Target, inosine monophosphate dehydrogenase from Cellvibrionales (possibly a single domain): MLGSVDIKDHMAKNPVTISPDAPLSDAVSSILRHKISGLCVVDNNKKLLGVLSELDCLKGFMAATYNSASIGNVSDYMTTEVDVVDVHENIINVANDMMSKSQRRRPVIQDGKLIGQISCRQLLYAVEEFSSNASYA

Starting design, a 90-residue minibinder: DEEDEEDEEAVKKFIKLLKKQPKDPEQKKMIKYIAYLFMKFIYREQNPDFDDDDEFDKEKFDLSAEEAIEFLEKNEDLLKKLMKFVMKNN

The two are predicted to dock like this:
Amino acid sequence: MLGSVDIKDHMAKNPVTISPDAPLSDAVSSILRHKISGLCVVDNNKKLLGVLSELDCLKGFMAATYNSASIGNVSDYMTTEVDVVDVHENIINVANDMMSKSQRRRPVIQDGKLIGQISCRQLLYAVEEFSSNASYA
Amino acid sequence: DEEDEEDEEAVKKFIKLLKKQPKDPEQKKMIKYIAYLFMKFIYREQNPDFDDDDEFDKEKFDLSAEEAIEFLEKNEDLLKKLMKFVMKNN
Repeated sequence: MLGSVDIKDHMAKNPVTISPDAPLSDAVSSILRHKISGLCVVDNNKKLLGVLSELDCLKGFMAATYNSASIGNVSDYMTTEVDVVDVHENIINVANDMMSKSQRRRPVIQDGKLIGQISCRQLLYAVEEFSSNASYA
Repeated sequence: DEEDEEDEEAVKKFIKLLKKQPKDPEQKKMIKYIAYLFMKFIYREQNPDFDDDDEFDKEKFDLSAEEAIEFLEKNEDLLKKLMKFVMKNN
């Protein structure tokens, strides 16, 4: 194998995280400060509890405003049904599944804990490199 | 036509409710942050090659809560598009 198909070799290893108990404003501040579009929500043991996107924040704030409700915490607005990558999965299958679902990113899990995040762009580069080397080498 | 008028009414209602919100520090902070996120959304619409990894410089838009509401009010057409998109996705 000329190129690596190991998820660990292609993932971002330091995803920005937040507690489910944090105020929503802290999440939006983190998104803006880190210049990113979303956060992984974890507990104290790095177990992934959900993800929170810019859109989730906007949706939550709009809904609270329309209902004259208090703005709540991350757990009130996070998406809990999250497609994840187990670190041992085949990178080609992950890339195909993400593209078929139009997903741009997935959290990477090892032993029940968040260890990284993989983007569709990172996967496409890895698949392209692998396919090119495998065809000629 | 009728759906477009309902969307316009929804946008105006949202802005009206923002103007009526209590002015505690947490709500003021969220209004400002949401306006910054909305500015980022507008930037993406105007720059179709924008990637999530591209940086949006929020420091260009240092707004008070009142100025943030005025910005949203001046951009009702784009706010309508965002709210329609957000509400459709549950």

The site was mostly helical. Target Val28, Leu32, Leu58, Phe61, Met62 and Tyr66 formed a hydrophobic surface facing binder helices 1, 2 and 4. Beside it, target Lys35, Arg104, Arg105 and Arg121 met an acidic binder loop. All structures and binding outcomes were computed, and none was measured.

## Design 1

The first design was E26Y/Q27R/K40Y/E55R. Binder Glu26 and Gln27 had grazed target Ser25 and Ile71, respectively, while Lys40 and Glu55 had formed salt bridges with target Glu54 and Lys35. The variant showed a predicted affinity loss and could not be placed reliably on the target. Giving up those charge pairs may have contributed.

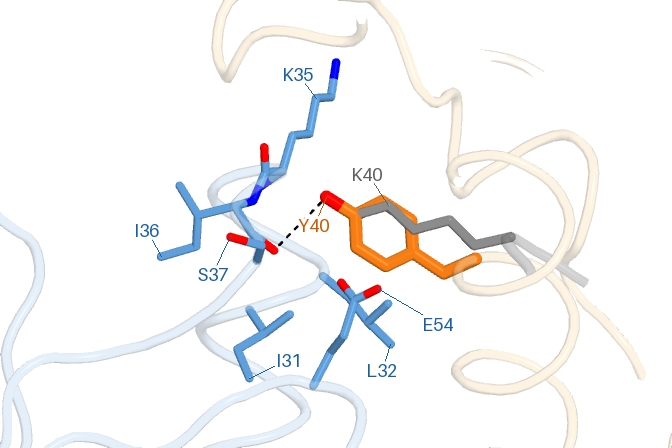
K40Y near target Lys35, Ile36 and Glu54, with the old side chain gray, the new one orange and the target blue. Dashes in these pictures mark polar contacts in a single prediction; the text goes by what most predictions agree on, which may be fewer bonds.

## Design 2

F14K/M30Q/E55D changed binder Phe14, which lay against target Phe61, Met62, Thr65 and Tyr66; Met30, which met target Ser25, Val28, Phe61 and Ile71; and Glu55, paired with target Lys35. The prediction was a worse binder, with an uncertain pose. Polar side chains at 14 and 30 probably suited this largely hydrophobic surface poorly.

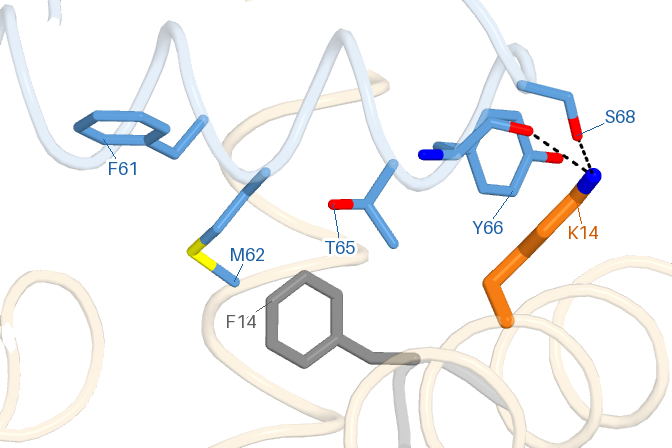
F14K beside target Phe61, Met62, Thr65 and Tyr66.

## Design 3

Q21E/M30P/L37T replaced binder Met30 together with Gln21, which brushed target Thr65, and Leu37, which rested on target Val28 and Glu54. Of the two sequences, the parent was predicted to bind far better. No reliable pose emerged. Proline lacks the backbone NH that a helix needs, so it may have distorted helix 2.

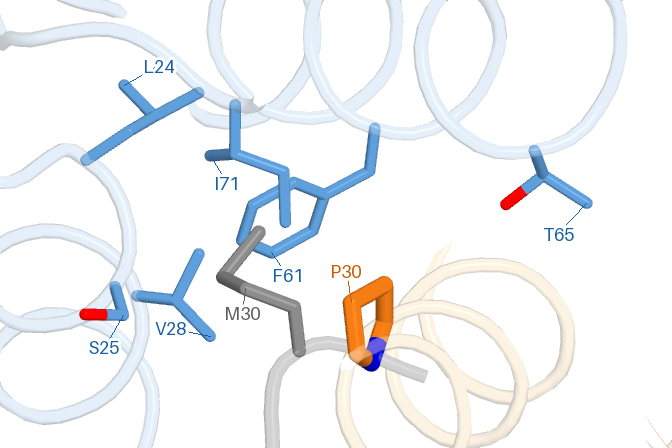
M30P near target Val28, Phe61 and Ile71.

## Design 4

Y36V shrank a helix 2 residue that leaned on target Leu32. The variant came out at predicted affinity parity and was not kept. Valine still reached target Leu32, suggesting that this contact did not need a ring.

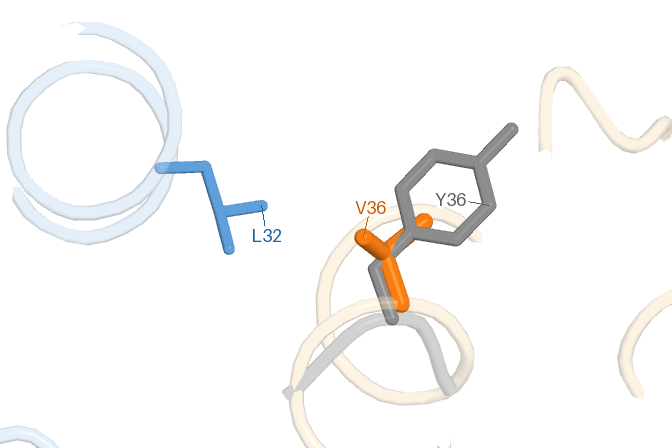
Y36V beside target Leu32.

## Design 5

Y33F removed the hydroxyl from a helix 2 ring touching target Val28, Ser29 and Leu32. The result was a better predicted binder, which became the parent sequence. Phe33 left target Ser29, kept Val28 and Leu32, and reached Glu54 and Cys57. Without a hydroxyl to accommodate, the ring probably settled more easily between the target helices. The gain came even though binder Arg44 and Asp52 lost salt bridges to target Glu54 and Arg105.

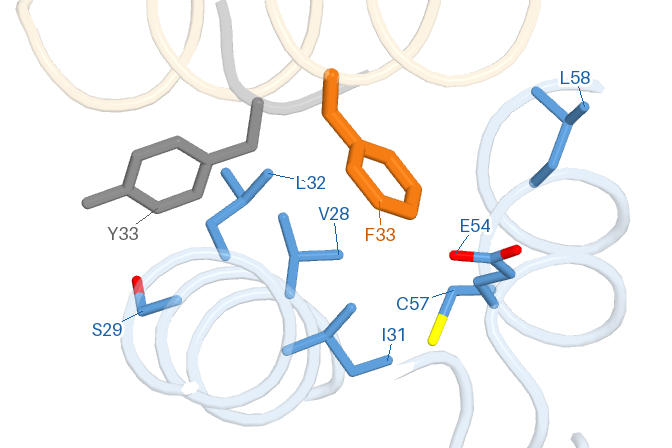
Y33F among target Val28, Leu32, Glu54 and Cys57.

## Design 6

E55K reversed the charge of a binder loop residue lying against target Lys35. Neither sequence was predicted to bind better, so the parent stayed. Lys55 kept the contact, and binder Glu59 took up a salt bridge with target Lys35, perhaps compensating.

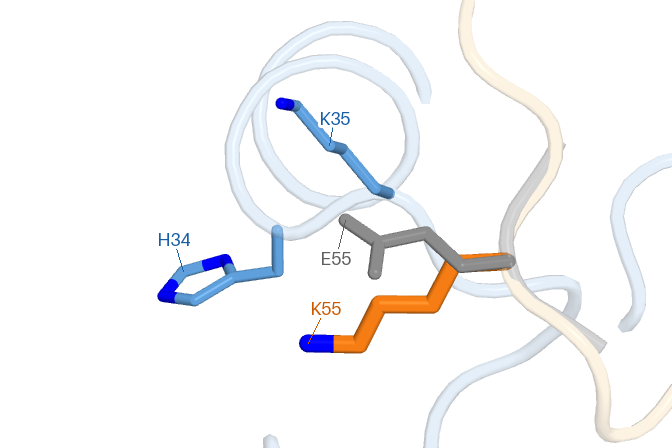
E55K near target His34 and Lys35.

## Design 7

I34V trimmed a methyl group from a helix 2 residue facing target Leu58 and Phe61. The variant gave a predicted affinity gain and became the parent sequence. Val34 had the same partners, and binder Phe14 regained contact with target Phe61. The helices may have seated differently, but the contacts did not clearly explain the gain.

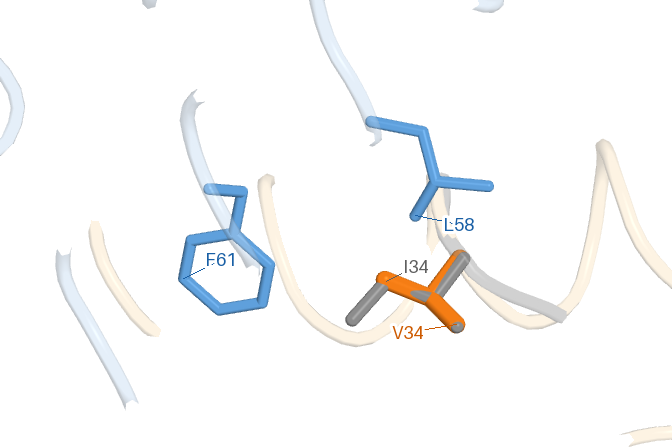
I34V against target Leu58 and Phe61.

## Design 8

I31W enlarged a helix 2 residue that only skimmed target Phe61. It made a far worse predicted binder. Trp31 pressed against target Phe61 and Thr65, but helix 1 lost contacts: binder Phe14 left target Thr65, Leu17 left target Tyr66, and the backbone hydrogen bond from binder Ala10 to that tyrosine disappeared. The bulky indole probably crowded helix 1 away from the surface.

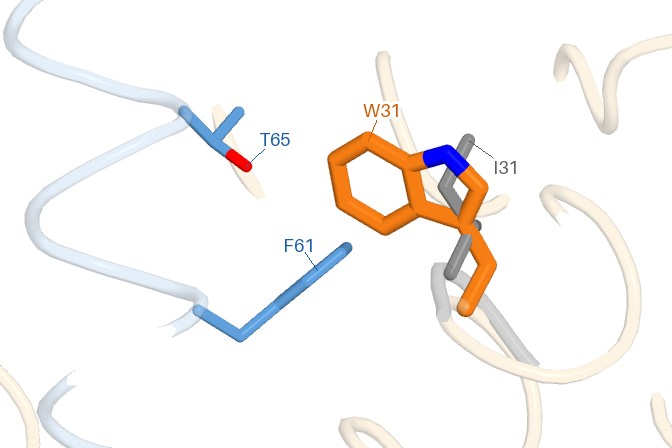
I31W beside target Phe61 and Thr65.

## Design 9

Y36W put a larger ring at the binder position leaning on target Leu32. Between parent and variant the prediction favored neither, and the parent stayed. Trp36 added target Ile31, while contacts with target Ser25, Ile71 and Arg104 lapsed elsewhere. As with valine, size at this position seemed to matter little.

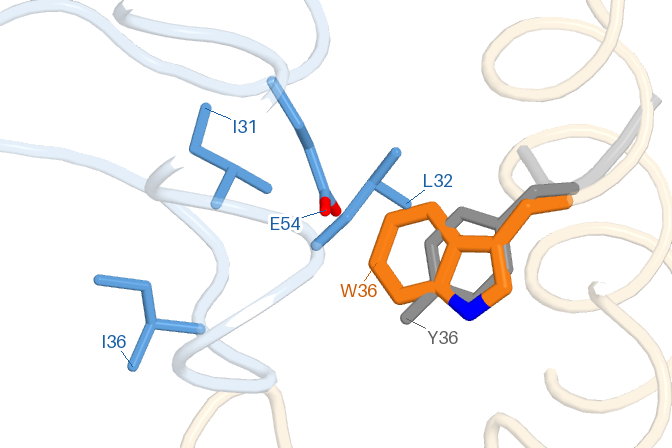
Y36W near target Ile31 and Leu32.

## Design 10

L17A/M30F/F33Y/M83R changed binder Met30, against target Val28 and Phe61; Phe33, against target Leu32 and Cys57; and Leu17 and Met83, which both touched target Tyr66. The variant suffered a large predicted affinity loss, and its placement was uncertain. It restored the less favored tyrosine at 33, shortened one hydrophobic side chain and put a charge in place of another, but these effects could not be separated.

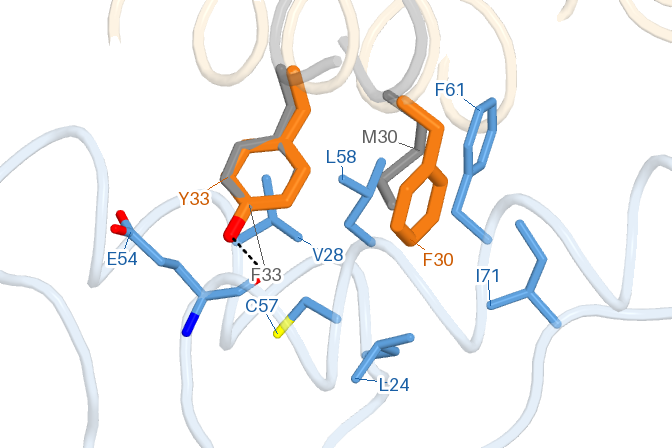
F33Y and M30F near target Val28, Cys57, Leu58 and Phe61.

## Design 11

M30F/V34M/L37V reworked one face of helix 2. Binder Met30 had spanned target Val28, Phe61 and Ile71, Val34 had met target Leu58 and Phe61, and Leu37 had met target Glu54 and Leu58. The prediction was a better binder, and it became the parent sequence.

Phe30 kept the methionine's partners and added target Leu24, while Met34 and Val37 kept their predecessors' contacts. Binder Phe33 also reached target Leu58, and Lys29 hydrogen-bonded to target Ser25. The three substitutions may together have filled the hydrophobic surface more closely. The result also suggested that M30F alone did not account for design 10.

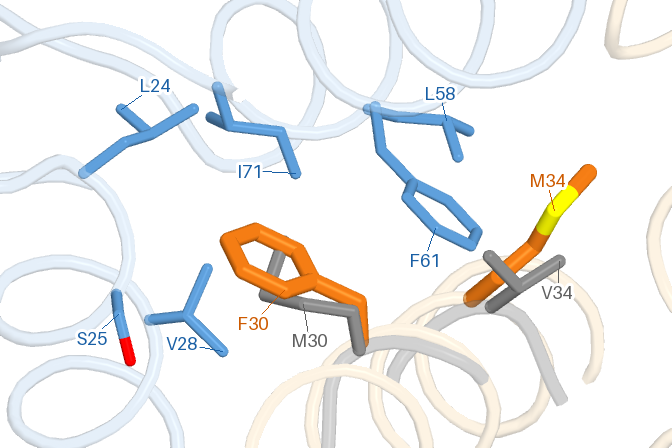
M30F and V34M against target Leu24, Val28, Leu58 and Phe61.

## Design 12

F14L/F30L/D51G/M83L replaced binder Phe14 and Phe30, the rings flanking target Phe61; Asp51, salt-bridged to target Arg104 and Arg121; and Met83, on target Met62 and Tyr66. Of the two, the parent sequence was by far the better predicted binder.

Leu14 lost target Phe61 and Tyr66, Leu30 kept only target Phe61, and Leu83 only target Met62. Gly51 could form no salt bridge. Leucine preserved the hydrophobicity but apparently lacked the reach, although the loss of charge may have mattered as well.

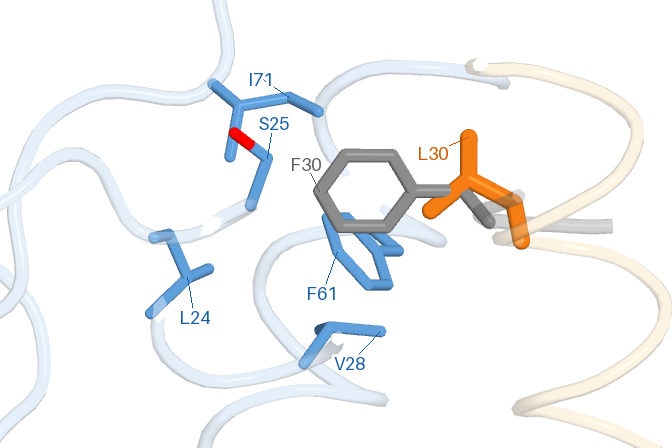
F30L near target Leu24, Val28, Phe61 and Ile71.

## Design 13

F14L/K29L/D52E changed binder Phe14, on the target patch from Phe61 to Tyr66; Lys29, hydrogen-bonded to target Ser25 and Ser29; and Asp52, paired with target Arg104. The variant showed a predicted affinity loss. Leu14 merely grazed target Thr65, and Leu29 touched the serines without hydrogen bonding. Glu52 kept its salt bridge but approached the like charge of target Glu54. Any of these could have contributed.

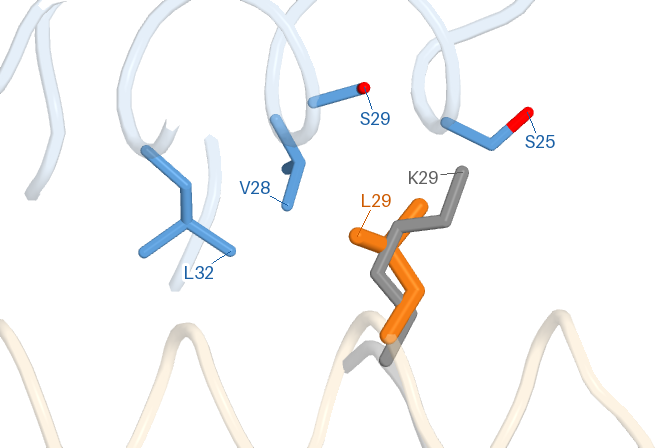
K29L beside target Ser25, Val28 and Ser29.

## Design 14

K58Y replaced a binder loop lysine that had no persistent contact in the parent sequence. Predicted binding did not change, and the substitution was not kept. Tyr58 reached target Leu32, apparently too small an addition to matter.

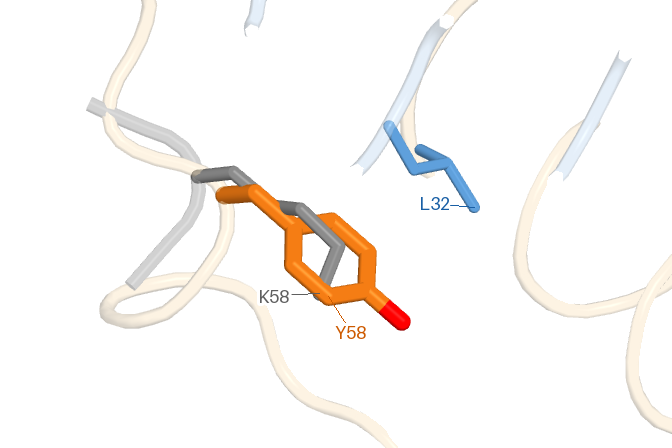
K58Y beside target Leu32.

## Design 15

In Y36Q/K58Y/V86I/N89S, binder Tyr36 had touched target Leu32, and Val86 in helix 4 had lain on target Leu58, Lys59 and Met62. Binder Lys58 and Asn89 had no lasting partners. Of the two sequences, the variant was the better predicted binder and became the parent.

Gln36 scarcely reached target Leu32. Tyr58 now lay against target Ile31, Leu32 and Lys35 and hydrogen-bonded to target Glu54 and the backbone of Ile36. Ile86 kept the valine's partners, while Ser89 met target Leu55 and made a backbone hydrogen bond to target Lys59. Since K58Y alone had been neutral, removing the ring at 36 may have made room for the one at 58, though the C-terminal substitutions could equally have helped.

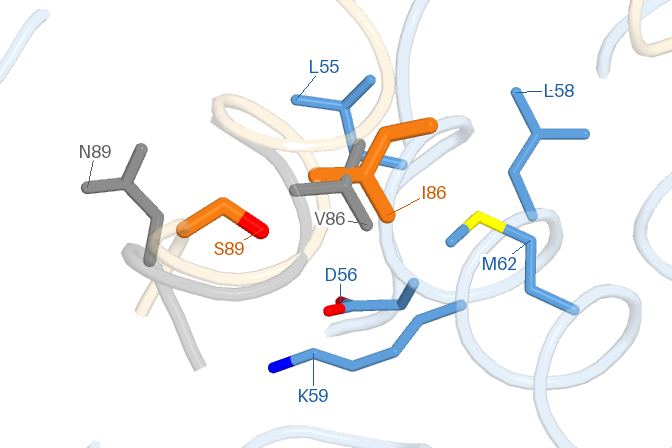
V86I and N89S near target Leu55, Leu58, Lys59 and Met62.

## Design 16

E59M removed a charge from a binder loop position with no consistent target partner. The variant was at predicted affinity parity and was set aside. Met59 found no partner either, which probably explained the lack of effect.

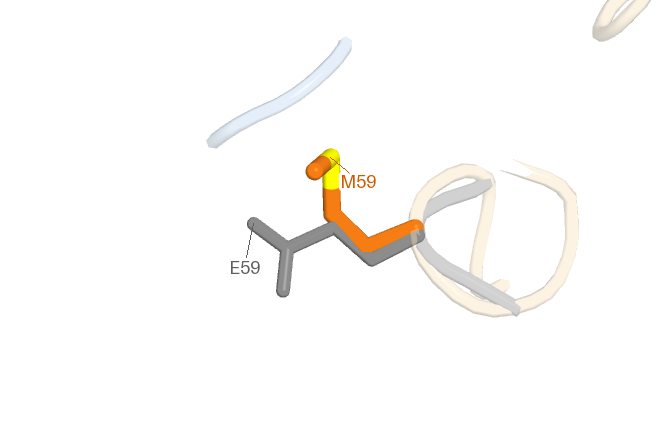
E59M, with no target residue close enough to be drawn.

## Design 17

F33Q/D53E/D57S changed binder Phe33, nestled among target Val28, Ile31, Leu32, Glu54 and Leu58; Asp53, bonded to target Arg105 and Ser119; and Asp57, which brushed target Lys35. The prediction was a far worse binder.

Gln33 hydrogen-bonded to target Ser29 but lost Ile31, Glu54 and Leu58. Glu53 shifted its salt bridge to target Arg121, and Ser57 made no lasting contact. A polar amide in place of a well-enclosed ring was the likeliest cause, though it was not tested alone.

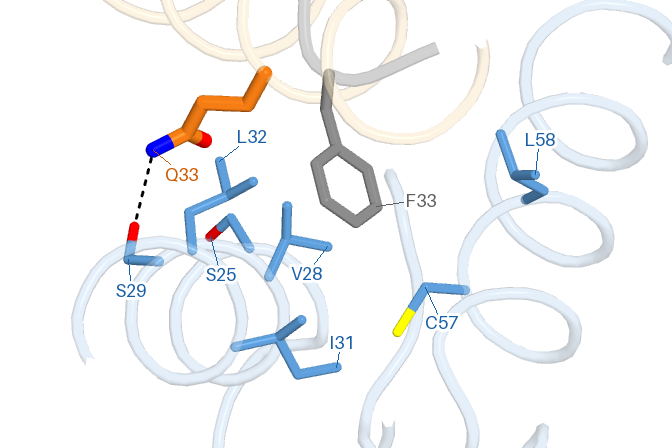
F33Q near target Val28, Ser29, Leu32 and Leu58.

## Design 18

E9K reversed a helix 1 charge that lay clear of the target. Neither sequence was predicted to be the better binder, and the parent stayed. Lys9 also remained out of contact, so its charge probably mattered little.

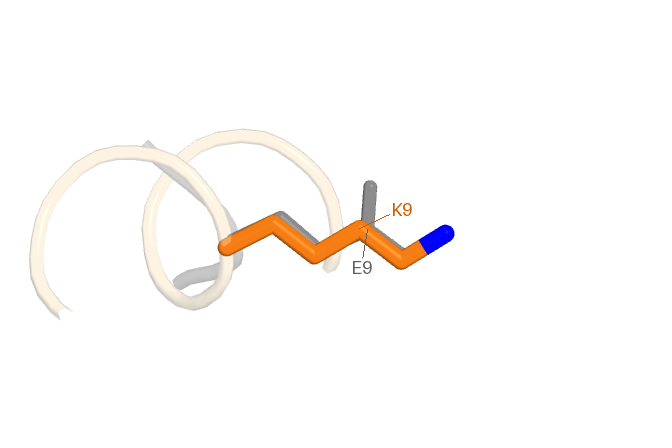
E9K, with no target residue near enough to be shown.

## Design 19

L18A/F30Y/F33W/D51V altered binder Leu18 and Phe30, both on target Phe61; Phe33, between target Val28 and Leu58; and Asp51, paired with target Arg121. The variant showed a large predicted affinity loss, and its pose shifted.

Ala18 lost contact, Tyr30 retained only target Val28 and Phe61, and Val51 traded the salt bridge for a backbone hydrogen bond to target Arg104. Trp33 kept most of the phenylalanine's partners, but binder Phe14 and Leu17 slipped off target Tyr66. The larger side chains may have pushed the binder out of position.

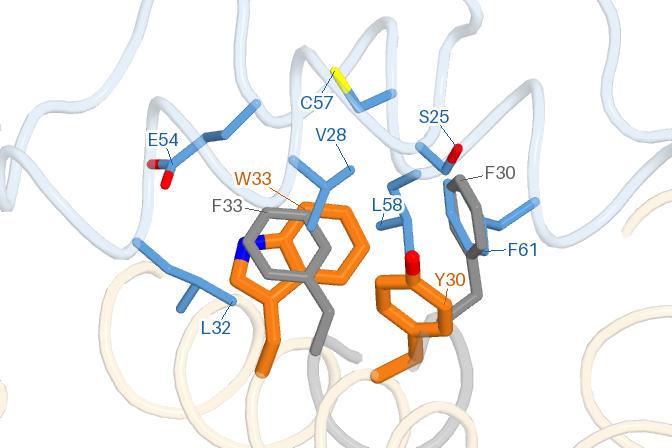
F33W and F30Y among target Val28, Leu32, Leu58 and Phe61.

## The final design

Design 15 was the best overall, with a confidently modelled interface and far better predicted binding than the start. It differed from the start by M30F/Y33F/I34M/Y36Q/L37V/K58Y/V86I/N89S.

Final sequence: DEEDEEDEEAVKKFIKLLKKQPKDPEQKKFIKFMAQVFMKFIYREQNPDFDDDDEFDYEKFDLSAEEAIEFLEKNEDLLKKLMKFIMKSN

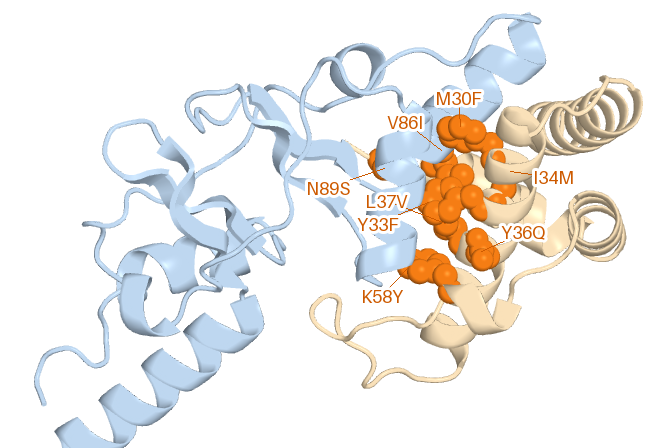
The final complex, with the target pale blue, the binder pale orange and side chains that differ from the start as orange spheres.

## What the target wants

The predictions favored close hydrophobic coverage of target Val28, Leu32, Leu58 and Phe61 by helix 2. The clearest preference was at binder position 33, where phenylalanine beat tyrosine directly. Phenylalanine at 30, methionine at 34 and valine at 37 were favored as a set, and valine at 34 had earlier beaten isoleucine on its own.

Binder Phe14, Leu17 and Met83 covered the patch around target Met62, Thr65 and Tyr66, with Ile86 alongside on target Leu58 and Met62. Every design that replaced Phe14 was predicted to bind worse, though each carried other substitutions.

At the polar edge, the best model kept aspartates at binder positions 51 to 54 facing target Arg104, Arg105 and Arg121, and Lys40 facing target Glu54. Their individual worth was not tested. Tyrosine at 58 was favored only in combination with Gln36, Ile86 and Ser89. Single substitutions at binder positions 9, 36, 55 and 59 changed little.

The predictions argued most directly against tryptophan at binder position 31, whose added contacts came with losses along helix 1. On the weaker evidence of combined substitutions, they also disfavored polar residues at 14, 30 and 33, leucine at 14 and 30, proline at 30, tryptophan at 33, and removal of the charge at 51.